A nanobody against a MerR family regulator from Bacillota

The site on this target posed a problem of mixed chemistry. It was largely helical, with methionines, cysteines and aromatic rings lying among amides and charges of both signs, so a binder had to cover greasy surface without stranding polar groups. The target was a MerR family transcriptional regulator from Bacillota, possibly a single domain of it, and the binder was a nanobody. All structures and changes in binding were computed predictions, and none was confirmed by measurement.

Target sequence: MEYTIKDVAEQFNLAPHTLRYYETEGLLPPVHRLENGRRLYNETDLARIQMICCMRATGMSVESIKHYNDLNLRGDDTLPERRQIIEGQKEVVENHLREYQNYLELLKQKLQHYDSLIAEKQPQP

Starting nanobody: EVQLVESGGGLVQAGGSLRLSCAASGFTVGLSRMTWYRQAPGKEREWVAAINIDGTTTYADSVKGRFTISRDNSKNTVYLQMNSLKPEDTAVYYCNVLVPRLDGWSSSYWGQGTQVTVSS

Folding the sequences together gives this model.
Amino acid sequence: MEYTIKDVAEQFNLAPHTLRYYETEGLLPPVHRLENGRRLYNETDLARIQMICCMRATGMSVESIKHYNDLNLRGDDTLPERRQIIEGQKEVVENHLREYQNYLELLKQKLQHYDSLIAEKQPQP
Amino acid sequence: EVQLVESGGGLVQAGGSLRLSCAASGFTVGLSRMTWYRQAPGKEREWVAAINIDGTTTYADSVKGRFTISRDNSKNTVYLQMNSLKPEDTAVYYCNVLVPRLDGWSSSYWGQGTQVTVSS
């Protein structure tokens, strides 16, 4: 199966310029082009785009993803360094989870306060 | 081992509805982008609908407003609710996932497909 940039952008919920940007920045290898210059994506390209989208969703920068991909192409000698990159990103995500847990506790405390005020000032029949 | 098993296909009259299921094993549906494709006789396989990790859904123009993709993470299953079916929807429907490989790229896995036939 082969796809236009419009098809791929729709499937992945990306802007077409984002796909071109990923190619320009070296996250994607050069995509096949028709004689008229239009890009034609295959299933291998979609698989690569999916991995980029996953890594972006964790908060990785384009530069970090490129570095990770370059290490990956070098083979098994870079496994420890690749693991370290993923571990670092795991820690970033864990820190964001803790921040949001703290925000949730603040909101719970505020709601408890309002529940007390409502109970004091609105006696039931 | 990654496996995808589609079910719920069958014969239905135009204007009717079907719900397809894709039972997954060997990976977590909620951590993956899951996609439905279809292939009509004599035509190339085409994209139908996708559900992303964050739960956002996307649809091909030909099915927008009629089809709904969803997932149930507790059953590790993805669904395609197909309403207002047309004869043009007649195809084999495939479930697809892109799973990361050890080499840092993703592998594409496909189910065996389920036949949907819409009669006038």
């Amino acid at each position: 199966m082969e796809y236009t940039i419009k098809d791929v952008a729709e499937q992945f919920n990306l802007a077409p310029h984002t796909l071109r940007y990923y190619e320009t920045e070296g996250l994607l290898p050069p995509v096949h082009r028709l004689e008229n210059g239009r890009r034609l994506y295959n299933e291998t390209d979609l698989a690569r785009i999916q991995m980029i989208c996953c890594m972006r969703a964790t908060g990785m920068s384009v530069e970090s993803i490129k570095h990770y991909n370059d290490l990956n192409l070098r083979g098994d000698d870079t496994l420890p360094e690749r693991r370290q990159i993923i571990e670092g990103q795991k820690e970033v995500v864990e820190n964001h989870l803790r921040e949001y847990q703290n925000y949730l506790e603040l909101l719970k405390q505020k709601l408890q306060h309002y529940d007390s005020l409502i109970a004091e000032k609105q006696p039931q029949p | 081992e990654v496996q995808l098993v589609e079910s719920g296909g069958g014969l239905v009259q135009a204007g009717g509805s079907l719900r397809l299921s894709c039972a997954a094993s060997g990976f977590t549906v909620g951590l993956s982008r899951m996609t439905w494709y279809r292939q009509a006789p004599g035509k190339e396989r085409e994209w139908v609908a996708a559900i992303n990790i964050d739960g956002t859904t996307t649809y091909a123009d030909s099915v927008k407003g009629r089809f709904t993709i969803s997932r149930d993470n507790s059953k590790n299953t993805v669904y395609l609710q197909m309403n207002s079916l047309k004869p043009e929807d007649t195809a084999v429907y495939y479930c697809n996932v892109l799973v990361p490989r050890l080499d840092g790229w993703s592998s594409s896995y496909w189910g065996q497909g389920t036949q949907v036939t819409v009669s006038s």

Numbering is sequential along each chain and follows no antibody scheme. At the outset, the nanobody's framework lay against the target's Met1, Tyr3, Glu10 and Gln11, while CDR1 and CDR2 met Gln11 to Asn13, Gln50 and Cys54. CDR3 reached Ala47, Arg48, Gln50 and Asn72. Every change was made in the nanobody and compared with the template, the best design up to that point.

Variant 1. Asp103→Asn/Trp105→Phe was predicted to make the binder stick about as tightly as before. In CDR3, Asn103 kept the hydrogen bond to the target's Asn72, which used the binder's backbone and needed no charge. The smaller Phe105 lost tryptophan's packing on Arg48, at little apparent cost. The template stayed.

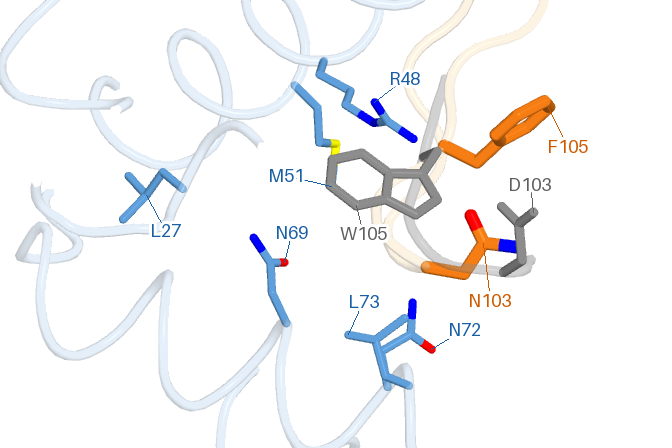
Asp103→Asn/Trp105→Phe near Arg48 and Asn72, with old side chains gray, new ones orange and target residues blue. Throughout, dashed lines are the polar contacts of just the one model drawn; the description keeps to bonds found in a majority of the models.

Variant 2. For Arg101→Asn/Trp105→Pro, the model expected binding to rise. Arg101 had made no steady contact, and Asn101 only grazed the target's Met51. Pro105 packed on Ala47 as well as Arg48. Elsewhere in CDR3, Pro100 met Cys54, the Leu102 backbone bonded to Tyr68, and Asp103 formed a salt bridge with Arg82. Proline may have stiffened the loop in a useful shape, though neither change was tested alone. This became the template.

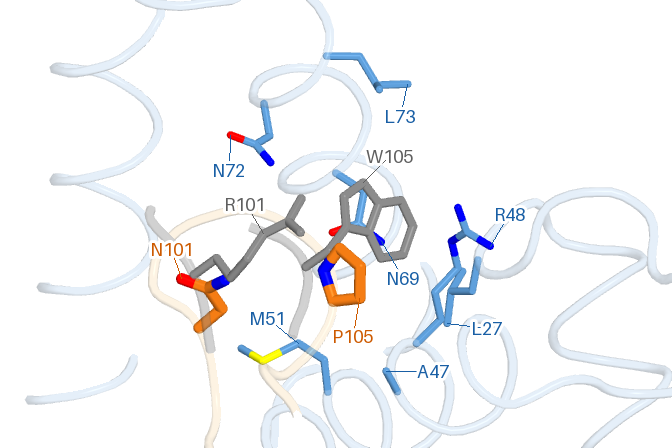
Arg101→Asn/Trp105→Pro near the target's Ala47, Arg48 and Met51.

Variant 3. The takeaway for Thr58→His/Ser106→Asn was that predicted binding deteriorated sharply. No reliable pose emerged. In the template, Thr58 of CDR2 hydrogen-bonded to the backbone of the target's Gln11, and Ser106 lay against Ala47, backbone bonded to backbone. Either close approach may have left no room for a larger side chain.

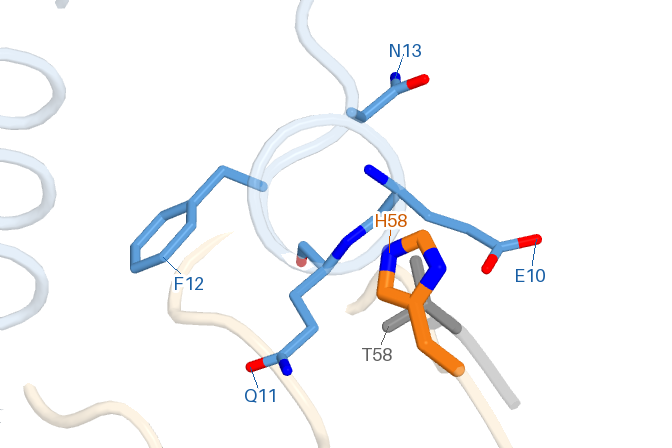
Thr58→His beside the target's Glu10, Gln11 and Asn13.

Variant 4. When Asn101→His/Pro105→Ile was introduced into the template, predicted binding weakened. The complex could not be modelled with confidence. Losing proline's backbone constraint and its fit on the target's Ala47 and Arg48 was a plausible cause, but so was placing a ring beside Met51.

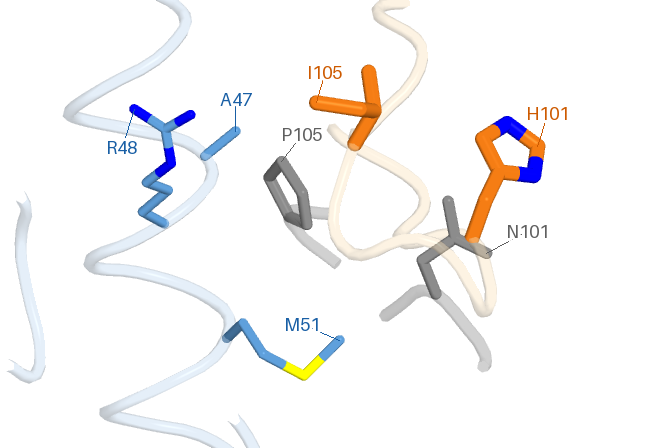
Asn101→His/Pro105→Ile near the target's Ala47, Arg48 and Met51.

Variant 5. Relative to the template, Asp103→Gln/Ser106→Trp seemed in the model to disfavor complex formation strongly. The binder's placement was uncertain. Glutamine removed the charge that had paired with the target's Arg82, and tryptophan put a bulky ring where serine had fitted against Ala47 and Gln50. Either could have been responsible.

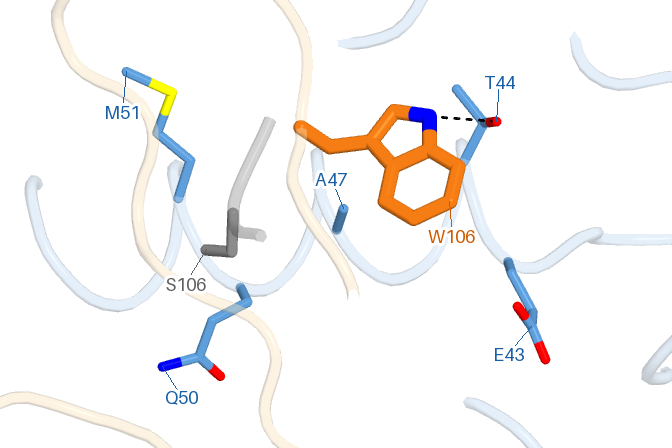
Ser106→Trp beside the target's Ala47, Gln50 and Met51.

Variant 6. Put simply, Asn52→Val/Asp103→Glu made the modelled binder stick less tightly. Asn52 in CDR2 had brushed the target's Gln11, Phe12 and Asn13, whereas valine brushed only Gln11. Glu103 bonded to Asn72 through its backbone but, despite keeping the charge, lost the Arg82 salt bridge. Its extra methylene may have misplaced the carboxylate.

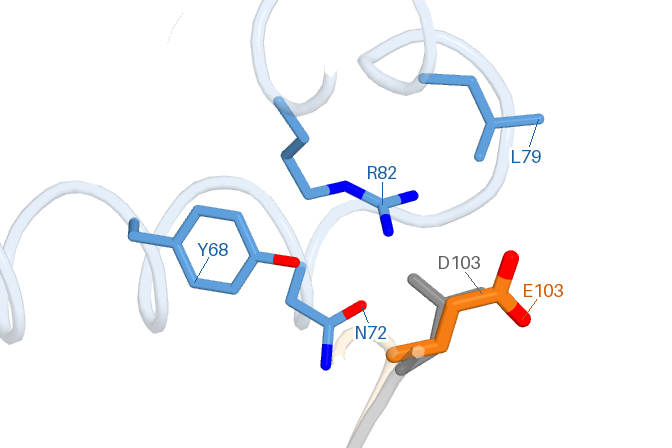
Asp103→Glu near the target's Asn72 and Arg82.

Variant 7. For Leu31→Gln/Thr58→Lys, binding was expected to fall. No dependable pose was found. Leu31 in CDR1 had made only glancing contact with the target's Cys54, so Thr58 was the likelier loss. Lysine could in principle have paired with nearby Glu10, but it lacked the short hydroxyl side chain suited to the Gln11 backbone.

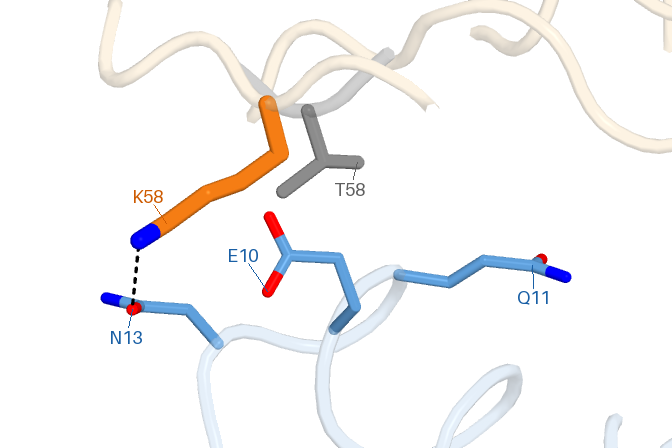
Thr58→Lys beside the target's Glu10, Gln11 and Asn13.

Variant 8. For Leu102→Phe, the takeaway was a large improvement in predicted binding. Leucine had offered only a backbone hydrogen bond to the target's Tyr68. Phenylalanine kept it and packed on Met51, Met55, Tyr68 and Ile86, apparently filling a hydrophobic pocket that leucine had left unused. The binder's Asp103 also regained its backbone bond to Asn72. This single change was carried forward.

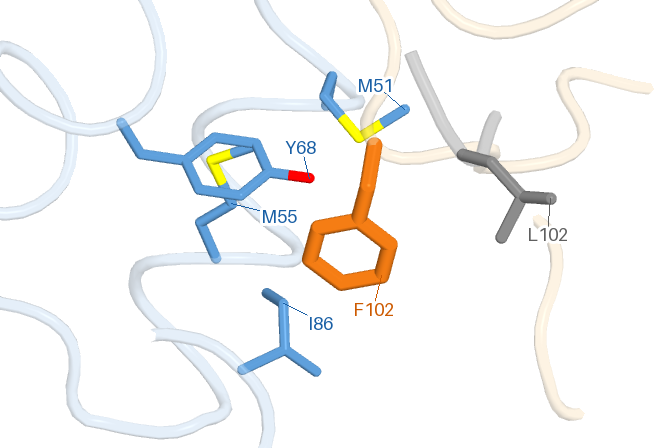
Leu102→Phe among the target's Met51, Met55, Tyr68 and Ile86.

Variant 9. With Asn101→Leu/Gly104→Trp in the template, computed binding weakened. Asn101 by now packed on the target's Met51, and leucine lost that contact. Trp104 packed on Arg48 and Met51, where glycine had hardly touched the target, but Phe102 came off Met51 and CDR2 lost packing on Gln11 and Asn13. The added bulk may have displaced existing contacts.

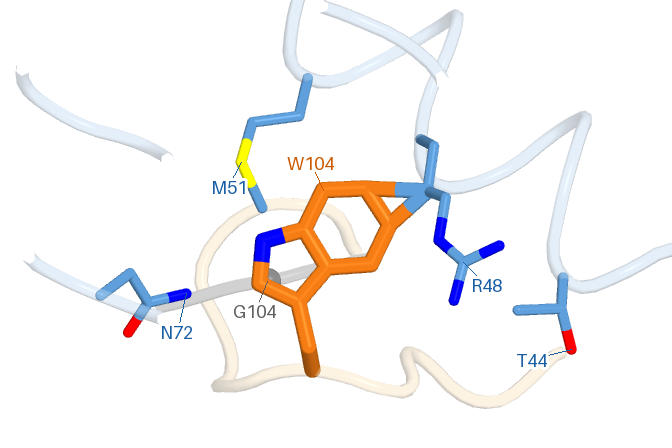
Gly104→Trp near the target's Arg48 and Met51.

Variant 10. Compared with the template, Arg33→Met/Thr56→Ile was predicted to favor complex formation. In CDR1, Met33 traded arginine's hydrogen bond to the target's Gln11 backbone for packing on Gln11, and stayed on Phe12 and Gln50. In CDR2, Ile56 rested on Asn13, as threonine had. Nonpolar side chains probably cost less to bury here, though the credit could not be divided. Both were kept.

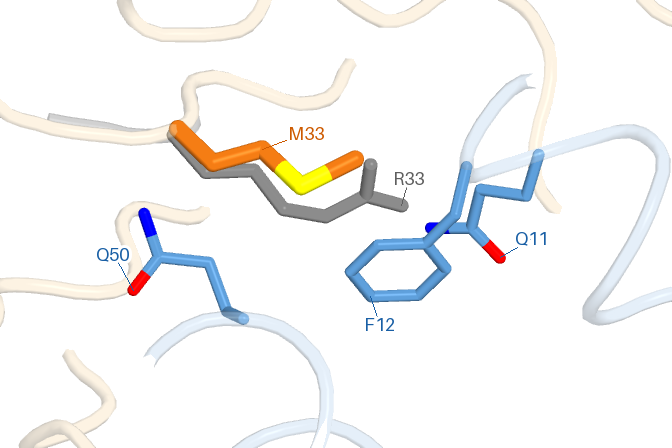
Arg33→Met against the target's Gln11, Phe12 and Gln50.

Variant 11. Put simply, Ser108→Asn left the binder predicted to stick much as before. Serine at this CDR3 position had no steady partner, while asparagine reached the target's Glu43 with a hydrogen bond. That bond perhaps did little more than replace bonds to water. The change was not kept.

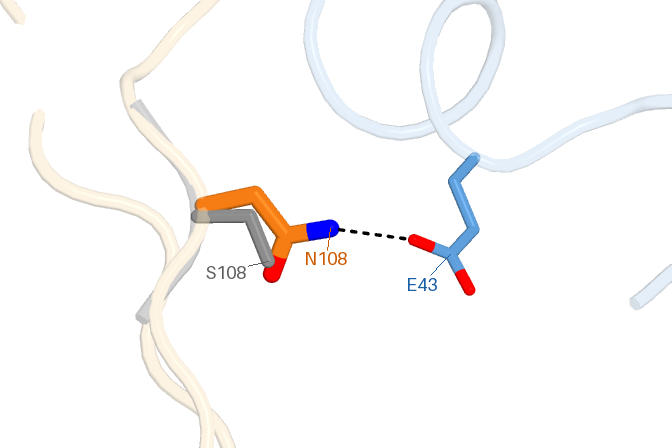
Ser108→Asn beside the target's Glu43.

Variant 12. For Pro100→Leu/Ser106→Glu, the model expected binding to fall steeply. Leu100 added the target's Gln50 to proline's contacts with Met51 and Cys54. Glu106, however, lost serine's hydrogen bonds to Ala47 and Gln50 and scarcely reached Ala47. Phe102 left Ile86, Asp103 left Asn72 and Pro105 left Ala47, suggesting that one or both changes had unseated CDR3.

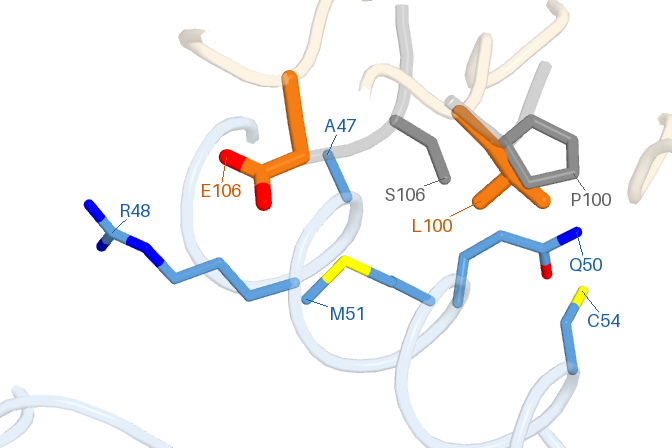
Pro100→Leu/Ser106→Glu near the target's Ala47, Gln50, Met51 and Cys54.

Variant 13. The takeaway for Ser32→Gly was that predicted binding held steady. Both residues at this CDR1 position merely skimmed the target's Gln50, so the hydroxyl seemed dispensable. The binder's Tyr37 lost a hydrogen bond to Tyr3 without evident penalty. The template stayed.

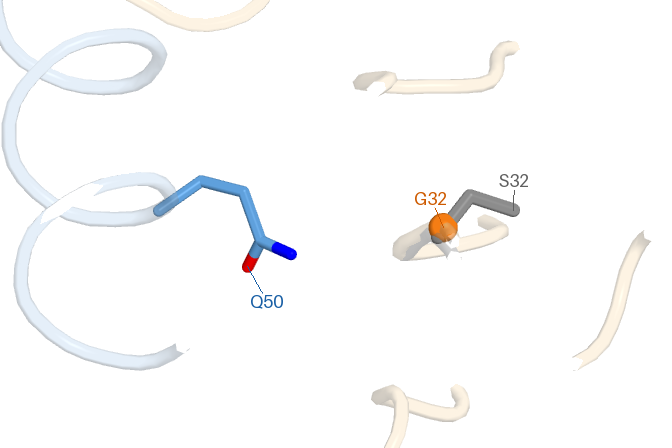
Ser32→Gly beside the target's Gln50.

Variant 14. When Val99→Ile/Ser108→Asn was introduced, predicted binding improved. Asn108 again bonded to the target's Glu43, and Ser106 exchanged its hydrogen bond to Gln50 for packing. Since Asn108 alone had been neutral, the gain pointed to Ile99 or the combination. Neither valine nor isoleucine made steady target contact, so the contacts did not explain it. The pair entered the template.

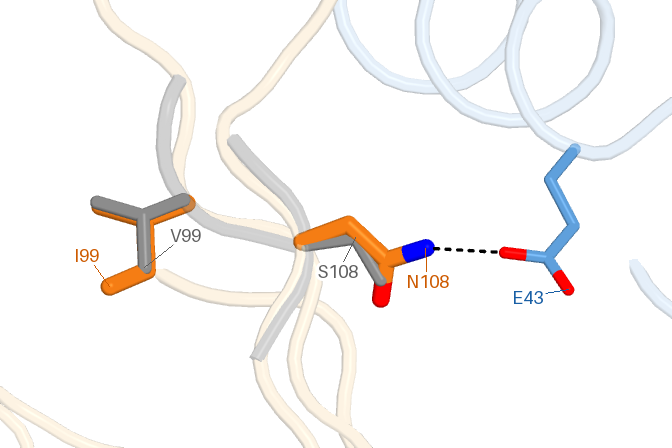
Val99→Ile/Ser108→Asn, with the target's Glu43.

Variant 15. Against the template, Met33→Asp/Ile53→Val appeared in the model to disfavor complex formation heavily. No trustworthy pose resulted. Aspartate put a short, charged group where methionine had covered the target's Gln11, Phe12 and Gln50, probably a costly burial. Valine also shortened the CDR2 side chain that had rested on Cys54.

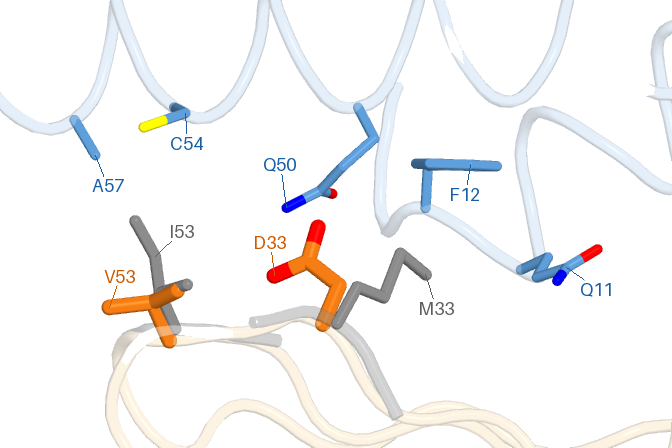
Met33→Asp/Ile53→Val laid onto the earlier design's pose, near the target's Gln11, Phe12, Gln50 and Cys54.

Variant 16. In plain terms, Thr35→Ala/Gly104→Val made the modelled binder stick far less tightly. Ala35 in CDR1 lost threonine's light touch on the target's Gln11, and Val104 packed on Thr44. Phe102 left Cys54, Asn52 lost its bond to Gln50, and a framework salt bridge from Asp61 to the target's Lys6 gave way to one from Lys64 to Glu10. As in variant 9, replacing glycine may have shifted the binder.

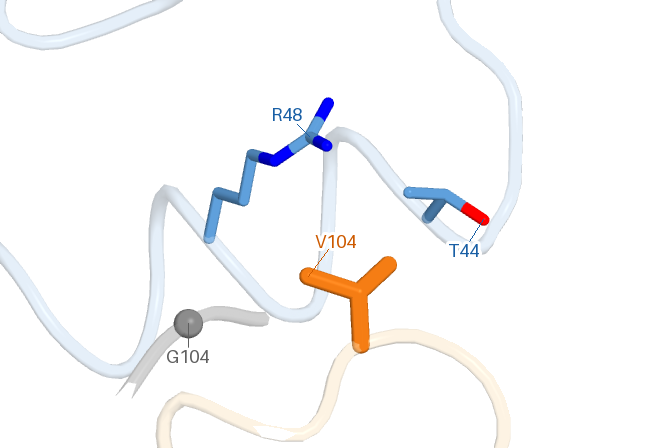
Gly104→Val near the target's Thr44 and Arg48, with the old binder laid onto the new pose.

Variant 17. For Asn101→Ala/Asp103→Asn, binding was expected to drop sharply. The model gave no convincing pose. Alanine removed most of the side chain that had packed on the target's Met51. Asn103 had been tolerated in variant 1, which cast suspicion on Ala101, but CDR3 had changed since then and the lost charge might now have mattered.

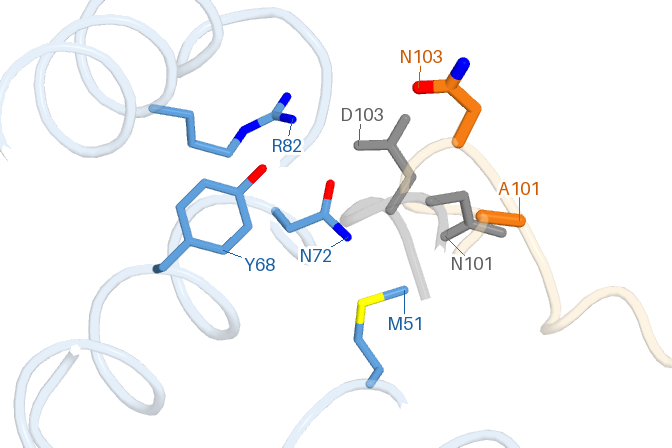
Asn101→Ala/Asp103→Asn laid onto the earlier design's pose, near the target's Met51, Asn72 and Arg82.

Variant 18. The takeaway for Phe102→Tyr was a severe deterioration in predicted binding. Tyrosine kept the backbone bond to the target's Tyr68 but lost the packing on Cys54, Met55 and Ile86. The only chemical difference was a hydroxyl, for which the pocket apparently had no room or no partner.

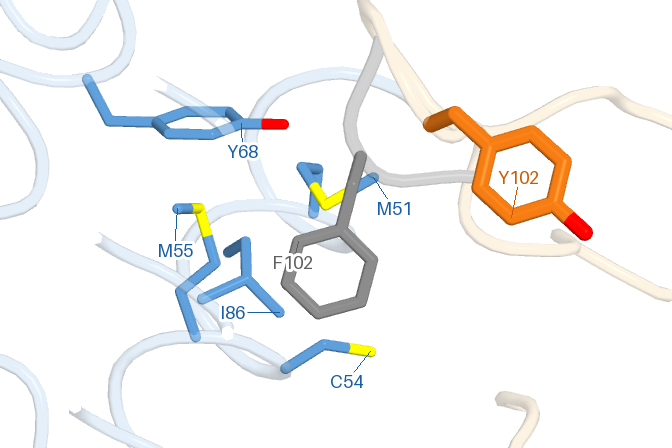
Phe102→Tyr among the target's Cys54, Met55, Tyr68 and Ile86.

The best design was variant 14, which carried Arg33→Met/Thr56→Ile/Val99→Ile/Arg101→Asn/Leu102→Phe/Trp105→Pro/Ser108→Asn. It was predicted to bind far better than the starting nanobody, with a confidently modelled interface.

Final nanobody: EVQLVESGGGLVQAGGSLRLSCAASGFTVGLSMMTWYRQAPGKEREWVAAINIDGITTYADSVKGRFTISRDNSKNTVYLQMNSLKPEDTAVYYCNVLIPNFDGPSSNYWGQGTQVTVSS

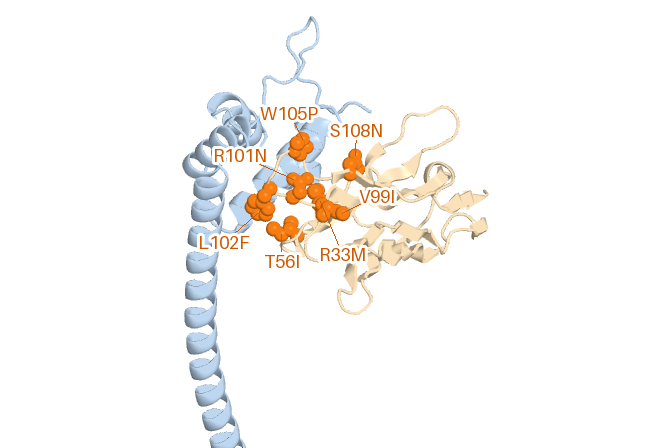
The final complex, with the target pale blue, the binder pale orange and side chains that differ from the start as orange spheres.

The predictions most clearly favored phenylalanine at binder position 102, against the target's Cys54, Met55 and Ile86, where leucine seemed too little and tyrosine too polar or long. Around it they favored a compact CDR3, with Pro100 and Asn101 on Met51, Asp103 by Asn72, glycine at 104, Pro105 on Ala47 and Arg48, and a small Ser106 close to Ala47. Ile99 and Asn108 helped as a pair.

On the target's Gln11 to Asn13 stretch, they favored nonpolar Met33 and Ile56 beside the short hydroxyl of Thr58. Ile53 covered Cys54, and the framework's Tyr37, Arg45, Trp47 and Trp110 rested on the target's N-terminal region, though those framework positions were never varied.

The predictions argued against larger side chains at binder positions 58, 104 and 106, an acid at 33, and replacing either CDR3 proline or Asn101, although all that evidence came from paired changes. An added contact was not enough to raise predicted binding, and it was a poor trade when CDR3 lost its existing fit.